The target was the regulatory protein ArsR from Fluviicola, possibly a single domain of it.

Target sequence (residues named without a prefix): MGAIKFANYPQTQIRKSDVARAVSVPARITILKEIIAEGRTNGLYLTEVLRLSQPTIHHHLMVLKSSGLIKGDYFEESYFWYLNSECENELNAISWFLED

Starting antibody Fv (heavy chain H: and light chain L:, each numbered sequentially): VH: EVQLQESGPSLVKPSQTLSLTCSVTGDFLKLAAWSWIRKFPGNKLEYMGYIGLFGKADYHPSLKSRISITRDTSKNQHYLQLSSVTTEDTATYYCANKGLSYWGEGTLVTVSA VL: DIVLTQSPATLSVTPGDSVSLSCRASQSVDNYLHWYQQKSHESPRLLIKYASILYSGIPSRFSGSGSGTDFTLSINSVETEDFGMYFCQQSVETISTFGGGTKLEIK

Predicted structure:
């Protein structure tokens, strides 16, 4: 919501803060765990699974995408979300949130 | 396209270790969790355990003393080892993702003297 | 341990009939209940996730309902390819369990 002002924090601290924010709510943790279990997901399916509105699911997916943890792409006629393979270090750092 | 394929011996002697390999092909399944399930004669399914995205495994309590699930992410393979087998371990063994939406073809393993 | 009890054990029907299969959990599984079909010499096929969500590629004649402890898989107008075994599975526990199955056979 608010922007960081007055200080130029090291990029590593900014990245860590963004990843921590991504996993700060139960819905986004649930979305990530669903992707780990299934390999990929889509927004309509997630509205049914989490019982949340489409705009709410879209917001959560955008937060996860902005953190770099997930990517989206079209496969044929459907848009899918999956884990970003280039973020293995970030995924390992939040592993406690994603493990059973 | 996602494919899972079990491989290993179809006949194992009592007291030996059953070892199976699951080979996975599919673009989006590189970062996933994996399960092993078996089906006994008489159509009973048993969830044996899984290995998570971060390499941590968890197992059915009745199997915990003799089961090991491991993986090699560079080969897209995961492995089942079940030690000290008896004839009661005769079953069709399946690998699957943790969500159980993709299953291998299954392999019958018979434990017999 | 959460026990899933499926009934009936066998259901004999004529193609075109509509049927319901029951799965009852020994304690609440919320909506963490899933349905599978297994035909002879085939691997299980996921039909329904989370009690009521039809999996991709599954015909719309299949539907699921229920929450908590009582769940139903419904098949409207059974087709010949639908005969086989049906299993429920709970995933509220990390090591999940399956029901004993219902055999759907031709009358």
């Amino acid at each position: 919501m608010g922007a960081i002002k007055f200080a130029n924090y090291p990029q590593t601290q900014i990245r860590k803060s963004d990843v921590a924010r991504a996993v700060s709510v139960p819905a986004r943790i649930t979305i990530l765990k669903e992707i780990i279990a299934e390999g990929r997901t889509n927004g309509l399916y997630l509205t049914e699974v989490l019982r949340l509105s489409q705009p709410t699911i879209h917001h959560h997916l955008m937060v996860l995408k902005s953190s770099g943890l997930i990517k989206g792409d079209y496969f044929e006629e459907s848009y899918f979300w999956y884990l970003n393979s280039e973020c293995e270090n970030e995924l390992n750092a939040i592993s406690w949130f994603l493990e059973d | 396209e996602v494919q899972l394929q079990e491989s290993g011996p179809s006949l194992v002697k009592p007291s030996q270790t059953l070892s199976l390999t699951c080979s996975v092909t599919g673009d989006f399944l590189k970062l996933a969790a994996w399960s092993w399930i078996r089906k006994f004669p008489g159509n009973k399914l048993e969830y044996m355990g899984y290995i998570g995205l971060f390499g941590k495994a968890d197992y059915h309590p009745s199997l915990k003393s003799r089961i090991s699930i491991t993986r090699d992410t560079s080969k897209n393979q995961h492995y089942l080892q079940l030690s000290s087998v008896t004839t009661e371990d005769t079953a069709t063994y399946y690998c699957a993702n943790k969500g159980l939406s993709y299953w291998g073809e299954g392999t019958l393993v018979t434990v017999s003297a | 341990d959460i026990v899933l009890t499926q009934s009936p054990a066998t259901l004999s029907v004529t193609p075109g009939d509509s049927v319901s299969l029951s799965c009852r959990a020994s304690q609440s599984v919320d909506n963490y209940l899933h349905w599978y079909q297994q035909k002879s010499h085939e691997s299980p096929r996921l039909l329904i996730k989370y009690a009521s969500i039809l999996y991709s590629g599954i015909p719309s004649r299949f539907s699921g309902s229920g929450s908590g402890t009582d769940f139903t898989l419904s098949i409207n107008s059974v087709e010949t390819e639908d005969f086989g075994m049906y299993f429920c599975q709970q995933s509220v526990e990390t090591i999940s369990t399956f029901g004993g199955g219902t055999k759907l056979e031709i009358k």

Every structure and outcome here reflects a computer prediction of the interface, and none was measured at the bench.

The first trial, H:Leu29→Val with L:Lys49→Leu, was computed to be unfavorable. The framework residue L:Lys49 had formed a salt bridge with Glu38, whereas leucine rested against Tyr45, and L:Ile53 lost its contact with Val49. In CDR-H1, the shorter valine gave up a faint touch on Glu38 and Gly39. Removing the charged partner of Glu38 was a plausible cost, though the two mutations were not separated.

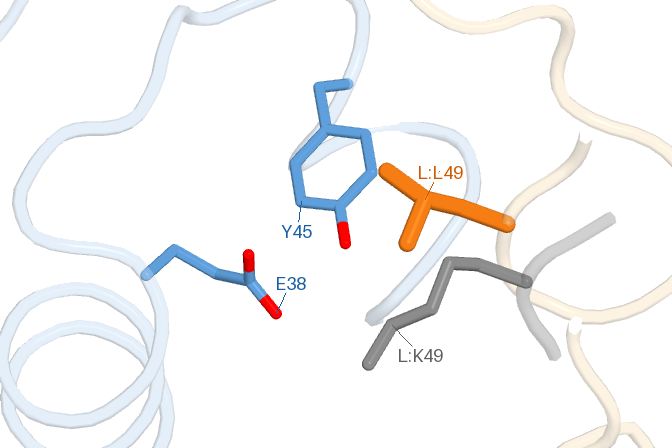
L:Lys49→Leu beside Glu38 and Tyr45, with the old side chain in gray, the new one in orange and target residues in blue. In every panel, a dashed line is a polar contact in that particular model; the text follows the consensus of the predictions, so the two can differ.

Pairing H:Leu31→Met with L:Ser52→Asp in trial 2 was computed to be favorable, and both entered the parent sequence. Methionine in CDR-H1 lay against Leu83 and Ser85, as leucine had. In CDR-L2, aspartate formed a salt bridge with Arg51 where serine had made no lasting contact. That charge pairing was the visible gain, but the flexible methionine may also have fitted better.

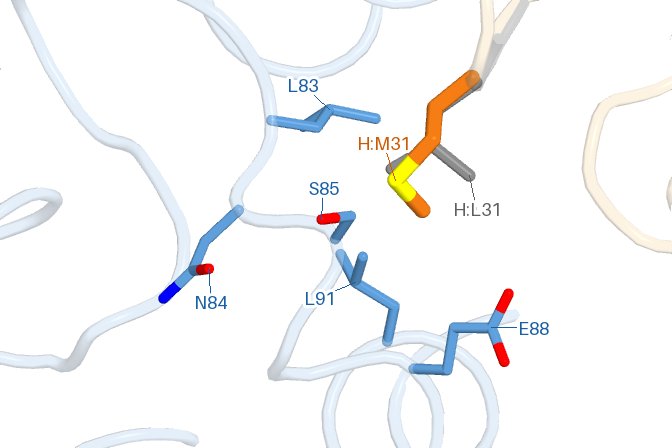
H:Leu31→Met with Leu83, Asn84, Ser85, Glu88 and Leu91.

Trial 3 introduced L:Tyr55→Trp and L:Val92→Tyr, which were computed to be favorable together and were carried forward. The larger tryptophan ring in CDR-L2 reached Tyr45, which tyrosine had not steadily touched, and H:Asn97 gained a hydrogen bond to Glu38. Position L:92 in CDR-L3 stayed off the target. Added aromatic packing may have helped, although the credit belonged to the pair.

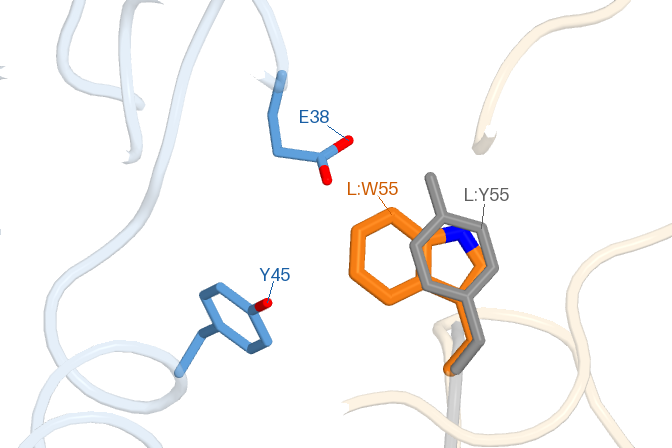
L:Tyr55→Trp near Glu38 and Tyr45.

In trial 4, H:Asp58→Ala and L:Thr94→Lys were computed to be neutral, so the parent sequence stayed. Lysine in CDR-L3 packed against Asp100, which threonine had only grazed, but formed no salt bridge. Position H:58 in CDR-H2 had no steady contact either way, while nearby H:Lys56 gained packing and a salt bridge with Glu99. These additions at the target's acidic end brought no net benefit.

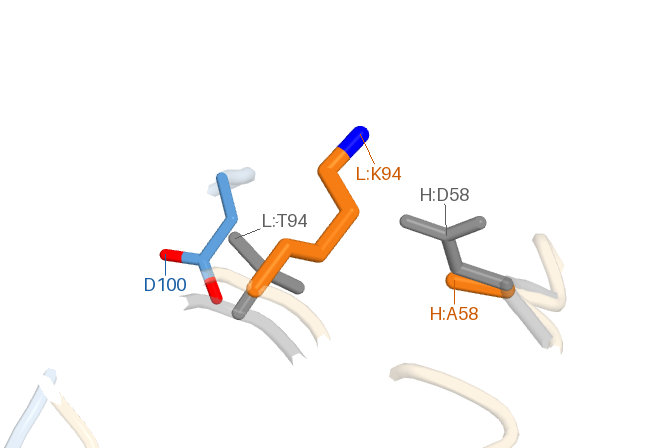
L:Thr94→Lys and H:Asp58→Ala, shown with Asp100.

H:Lys98→Leu with L:Glu93→Thr, the fifth trial, was also computed to be neutral and was not kept. Leucine in CDR-H3 preserved the packing on Ala37 but could not form lysine's salt bridge with Asp100. Neither residue at L:93 engaged the target. The bridge therefore seemed dispensable, perhaps because a chain end is often mobile and exposed to water.

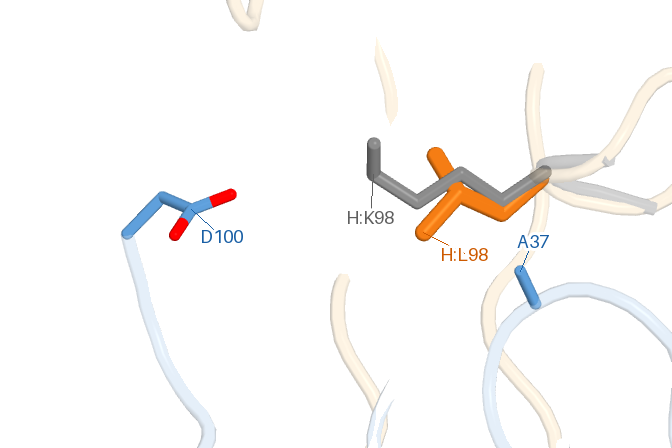
H:Lys98→Leu with Ala37 and Asp100.

Trial 6 combined H:Tyr102→Phe with L:Thr94→Glu and was computed to be unfavorable. Glutamate pressed a negative charge against Asp100, and the bridge from H:Lys98 to that residue disappeared. In CDR-H3, phenylalanine kept a light touch on Glu38 but lost the one on Arg40. Since the bridge had been expendable in trial 5, repulsion between the acids was a likelier explanation, with the missing tyrosine hydroxyl another possibility.

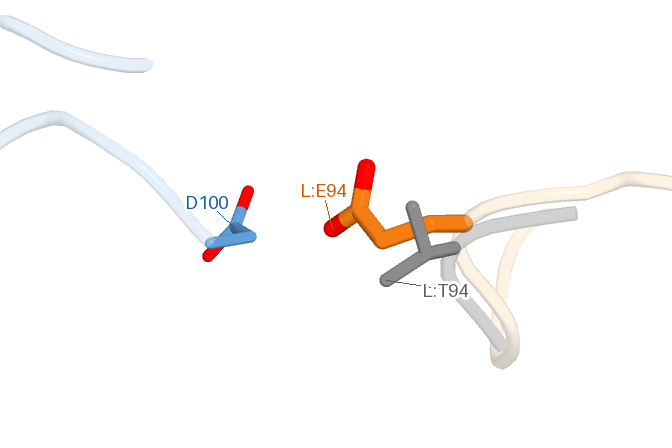
L:Thr94→Glu next to Asp100.

The computed effect of H:Ala33→Gly and H:Phe54→Leu in trial 7 was unfavorable. Glycine retained the backbone hydrogen bond from CDR-H1 to Ile36, though it may have loosened the loop. In CDR-H2, phenylalanine had spanned Leu91, Asn92, Ser95 and Leu98 on a helix, plus Glu99 just beyond. Leucine reached only the first three, suggesting that this surface needed the broader ring.

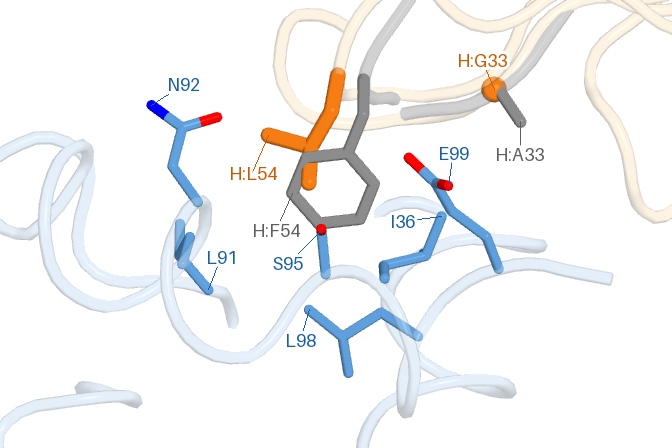
H:Phe54→Leu and H:Ala33→Gly with Ile36, Leu91, Asn92, Ser95, Leu98 and Glu99.

For trial 8, H:Lys98→Leu, H:Leu100→Gly and L:Thr94→Lys were computed to be neutral and were set aside. Leucine at H:98 again held Ala37 without the bridge to Asp100, L:Lys94 leaned on Asp100, and H:100 remained out of steady contact. Elsewhere, H:Met31 picked up Leu91 and L:Trp55 picked up Glu38, while H:Asn97 lost its hydrogen bond to Glu38. Gains and losses may have balanced.

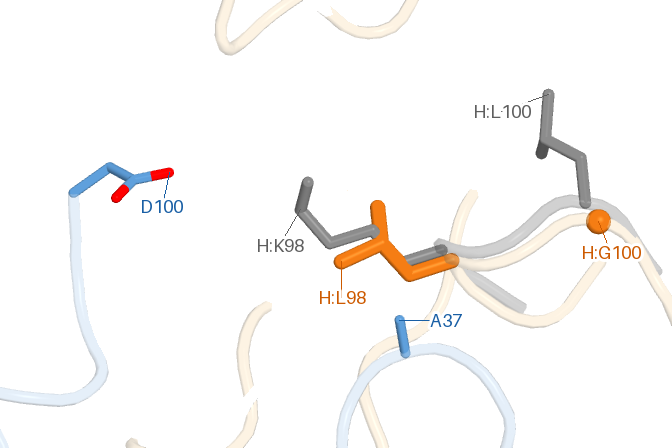
H:Lys98→Leu and H:Leu100→Gly, shown with Ala37 and Asp100.

Trial 9, H:Phe28→Leu plus H:Leu53→Tyr, was computed to be unfavorable. Phenylalanine in CDR-H1 had covered the loop residues Gly39 and Arg40, but leucine only brushed Gly39. Tyrosine in CDR-H2 kept the contact with Ile36 and added Leu83 and Leu91. Either that wider reach failed to repay the lost ring at H:28, or the polar hydroxyl sat poorly among hydrophobic side chains.

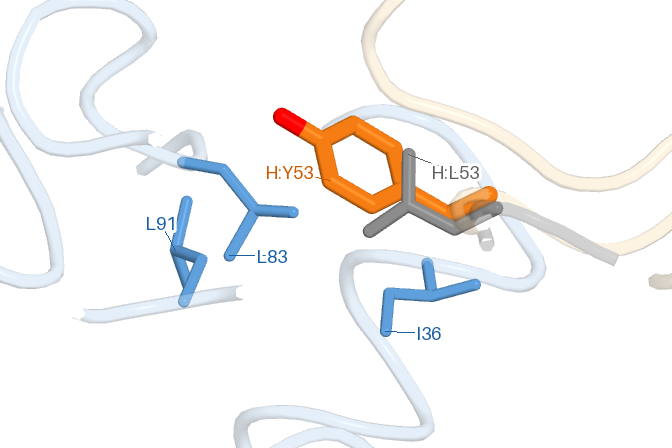
H:Leu53→Tyr among Ile36, Leu83 and Leu91.

Combining H:Phe28→Asp with H:Phe54→Leu in trial 10 was likewise computed to be unfavorable. Aspartate made no steady contact, even though Arg40 offered an opposite charge, and H:Leu54 again fell short of Leu98 and Glu99. New contacts from H:Leu53 to Leu83 and from H:Lys56 to Glu99, the latter a salt bridge, apparently could not compensate for the two missing rings.

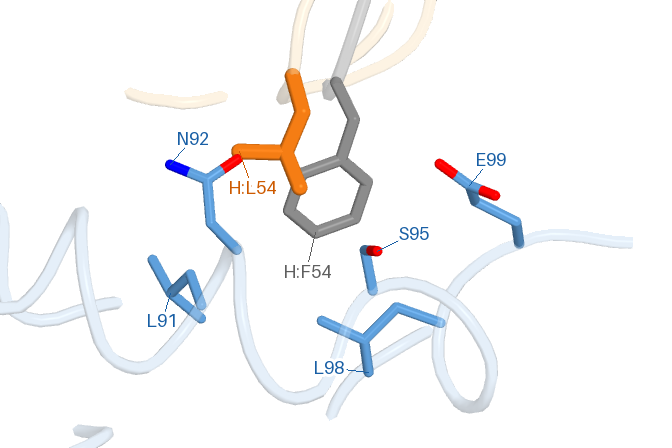
H:Phe54→Leu with Leu91, Asn92, Ser95, Leu98 and Glu99.

Trial 11 brought together H:Trp34→Phe, H:Asp58→Ala and L:Thr94→Lys, a set that was computed to be favorable and became the parent sequence. L:Lys94 packed against Asp100, while H:34 and H:58 had no steady target contact before or after. The latter two mutations had been neutral on the same parent sequence in trial 4, which pointed to H:Phe34, at least in their company. The contacts did not explain its effect, though a smaller ring might have let CDR-H1 settle differently.

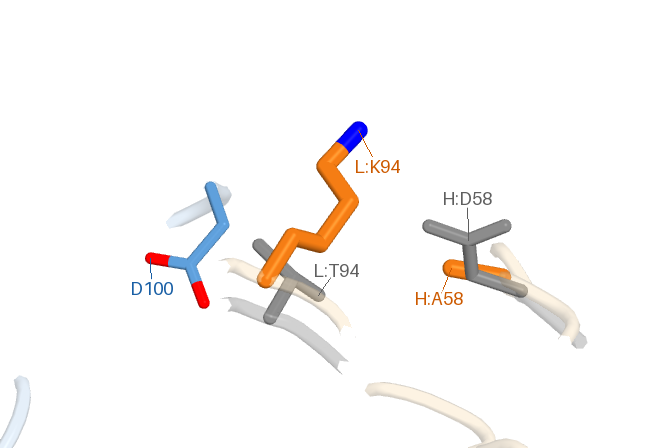
L:Thr94→Lys and H:Asp58→Ala, drawn with Asp100.

In trial 12, H:Phe54→Tyr and L:Lys49→Trp were computed to be unfavorable. Tyrosine held only Leu91 and Asn92, losing Ser95, Leu98 and Glu99, so an aromatic ring alone did not preserve the fit. Tryptophan replaced the salt bridge to Glu38 with packing on Glu38 and Tyr45, and L:Trp55 lost Tyr45, possibly through crowding. Either mutation could have been responsible.

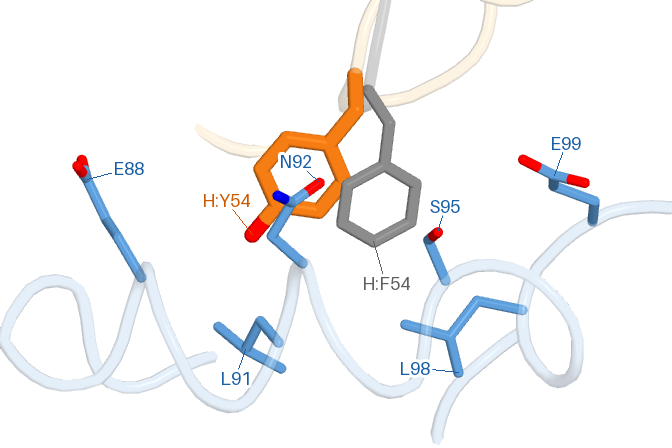
H:Phe54→Tyr with Glu88, Leu91, Asn92, Ser95, Leu98 and Glu99.

H:Tyr50→Ser with H:Lys98→Arg was computed to be neutral in trial 13, leaving the parent sequence in place. Arginine reproduced both the packing on Ala37 and the bridge to Asp100. In CDR-H2, H:Tyr50 had hydrogen bonded to Asp100 in the starting design but by now only skimmed it, so serine gave up little. H:Phe54 also slipped off Leu98 and Glu99 without a net penalty, which suggested that reach alone did not explain the earlier results at H:54.

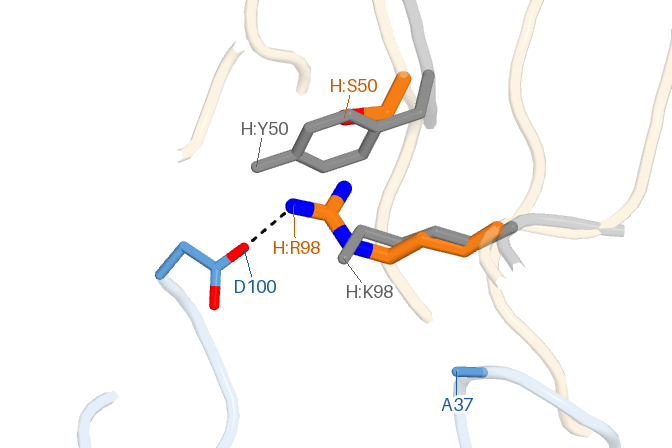
H:Lys98→Arg and H:Tyr50→Ser, shown with Ala37 and Asp100.

Trial 14 made the mutations H:Met31→Asn, H:Tyr50→Pro and H:Tyr102→Met, which were computed to be neutral and were not adopted. The shorter, polar asparagine barely reached Leu83 and Ser85, where methionine had packed. Proline lost the faint contact with Asp100, and H:Met102 lost those with Glu38 and Arg40. All three positions thus looked tolerant, making glutamate the stronger suspect in trial 6.

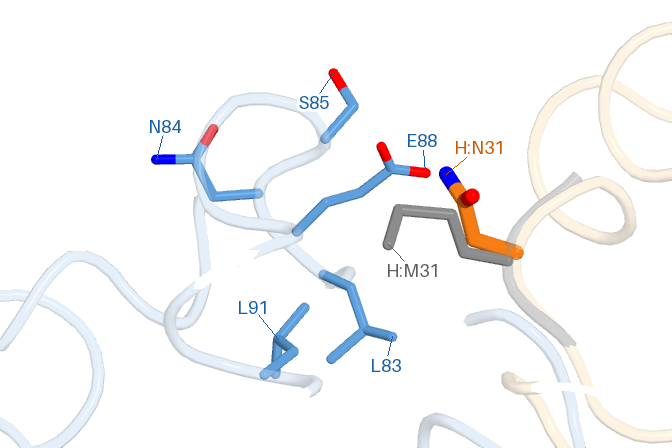
H:Met31→Asn with Leu83, Asn84, Ser85, Glu88 and Leu91.

The pair in trial 15, H:Leu29→Phe and the reversion L:Asp52→Ser, was computed to be neutral, and the parent sequence stood. Phenylalanine turned a glancing touch on Glu38 and Gly39 into firm packing. Serine gave up the salt bridge with Arg51, and H:Phe54 drew away from Leu98 and Glu99. The new packing may have offset those losses, or each may have mattered little.

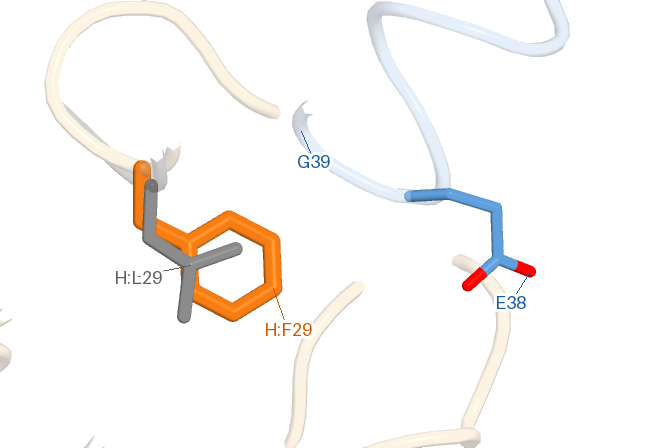
H:Leu29→Phe beside Glu38 and Gly39.

In trial 16, L:Asp30→Ser and the reversion L:Trp55→Tyr were computed to be neutral and were not retained. In CDR-L1, L:Asp30 had bridged to Arg51 at the start but no longer did, so serine removed no steady contact. Tyrosine at L:55 let go of Tyr45 with no evident cost, casting doubt on that packing as the sole reason for the gain in trial 3.

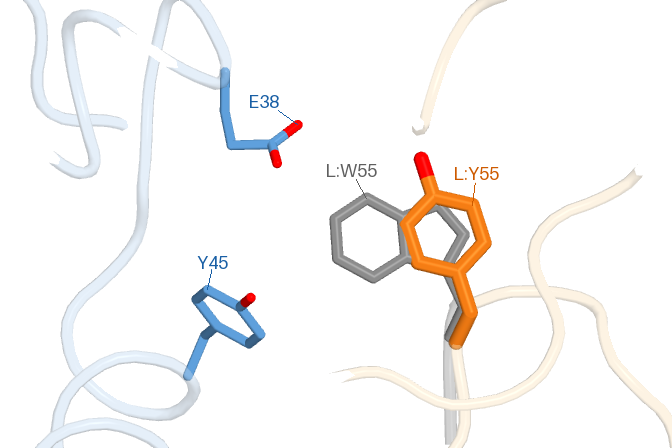
L:Trp55→Tyr near Glu38 and Tyr45.

The best design overall came from trial 11 and carried H:Leu31→Met, H:Trp34→Phe, H:Asp58→Ala, L:Ser52→Asp, L:Tyr55→Trp, L:Val92→Tyr and L:Thr94→Lys. It was computed to be far more favorable than the start, with a confidently predicted interface.

Final sequence: VH: EVQLQESGPSLVKPSQTLSLTCSVTGDFLKMAAFSWIRKFPGNKLEYMGYIGLFGKAAYHPSLKSRISITRDTSKNQHYLQLSSVTTEDTATYYCANKGLSYWGEGTLVTVSA VL: DIVLTQSPATLSVTPGDSVSLSCRASQSVDNYLHWYQQKSHESPRLLIKYADILWSGIPSRFSGSGSGTDFTLSINSVETEDFGMYFCQQSYEKISTFGGGTKLEIK

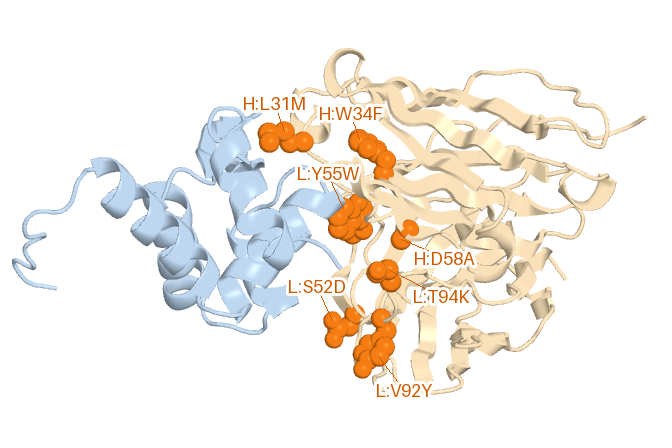
The whole final complex, with the target in pale blue, the binder in pale orange and side chains that differ from the start as orange spheres.

Taken together, the predictions favored a binder anchored on the helix from Glu34 to Glu38. H:Ala33 and H:Gly99 made backbone hydrogen bonds with Ile36 and Ala37, H:Leu53 packed on Ile36, and H:Asn97, H:Ser101 and L:Lys49 gave Glu38 polar and positive partners. L:Tyr50 and L:Ile53 covered Glu34, Tyr45, Glu48 and Val49 between them. Of these, the backbone bond at H:33 survived a mutation, while H:Asn97, H:Gly99, H:Ser101, L:Tyr50 and L:Ile53 were never varied.

The predictions also favored phenylalanine at H:28 over Gly39 and Arg40, phenylalanine at H:54 along the helix from Leu91 to Leu98, and lysine at L:49. Every trial that replaced one of these was unfavorable, though always alongside another mutation. Away from the contact surface, H:Phe34 appeared worth keeping. Aspartate at L:52 facing Arg51 and tryptophan at L:55 on Tyr45 suited their partners but did not look essential, and H:31, H:50, H:98 and H:102 allowed varied side chains. The changes to avoid, as predicted, were an acid at L:94 beside Asp100, a hydrophobic replacement for L:Lys49, and smaller or more polar side chains at H:28 and H:54.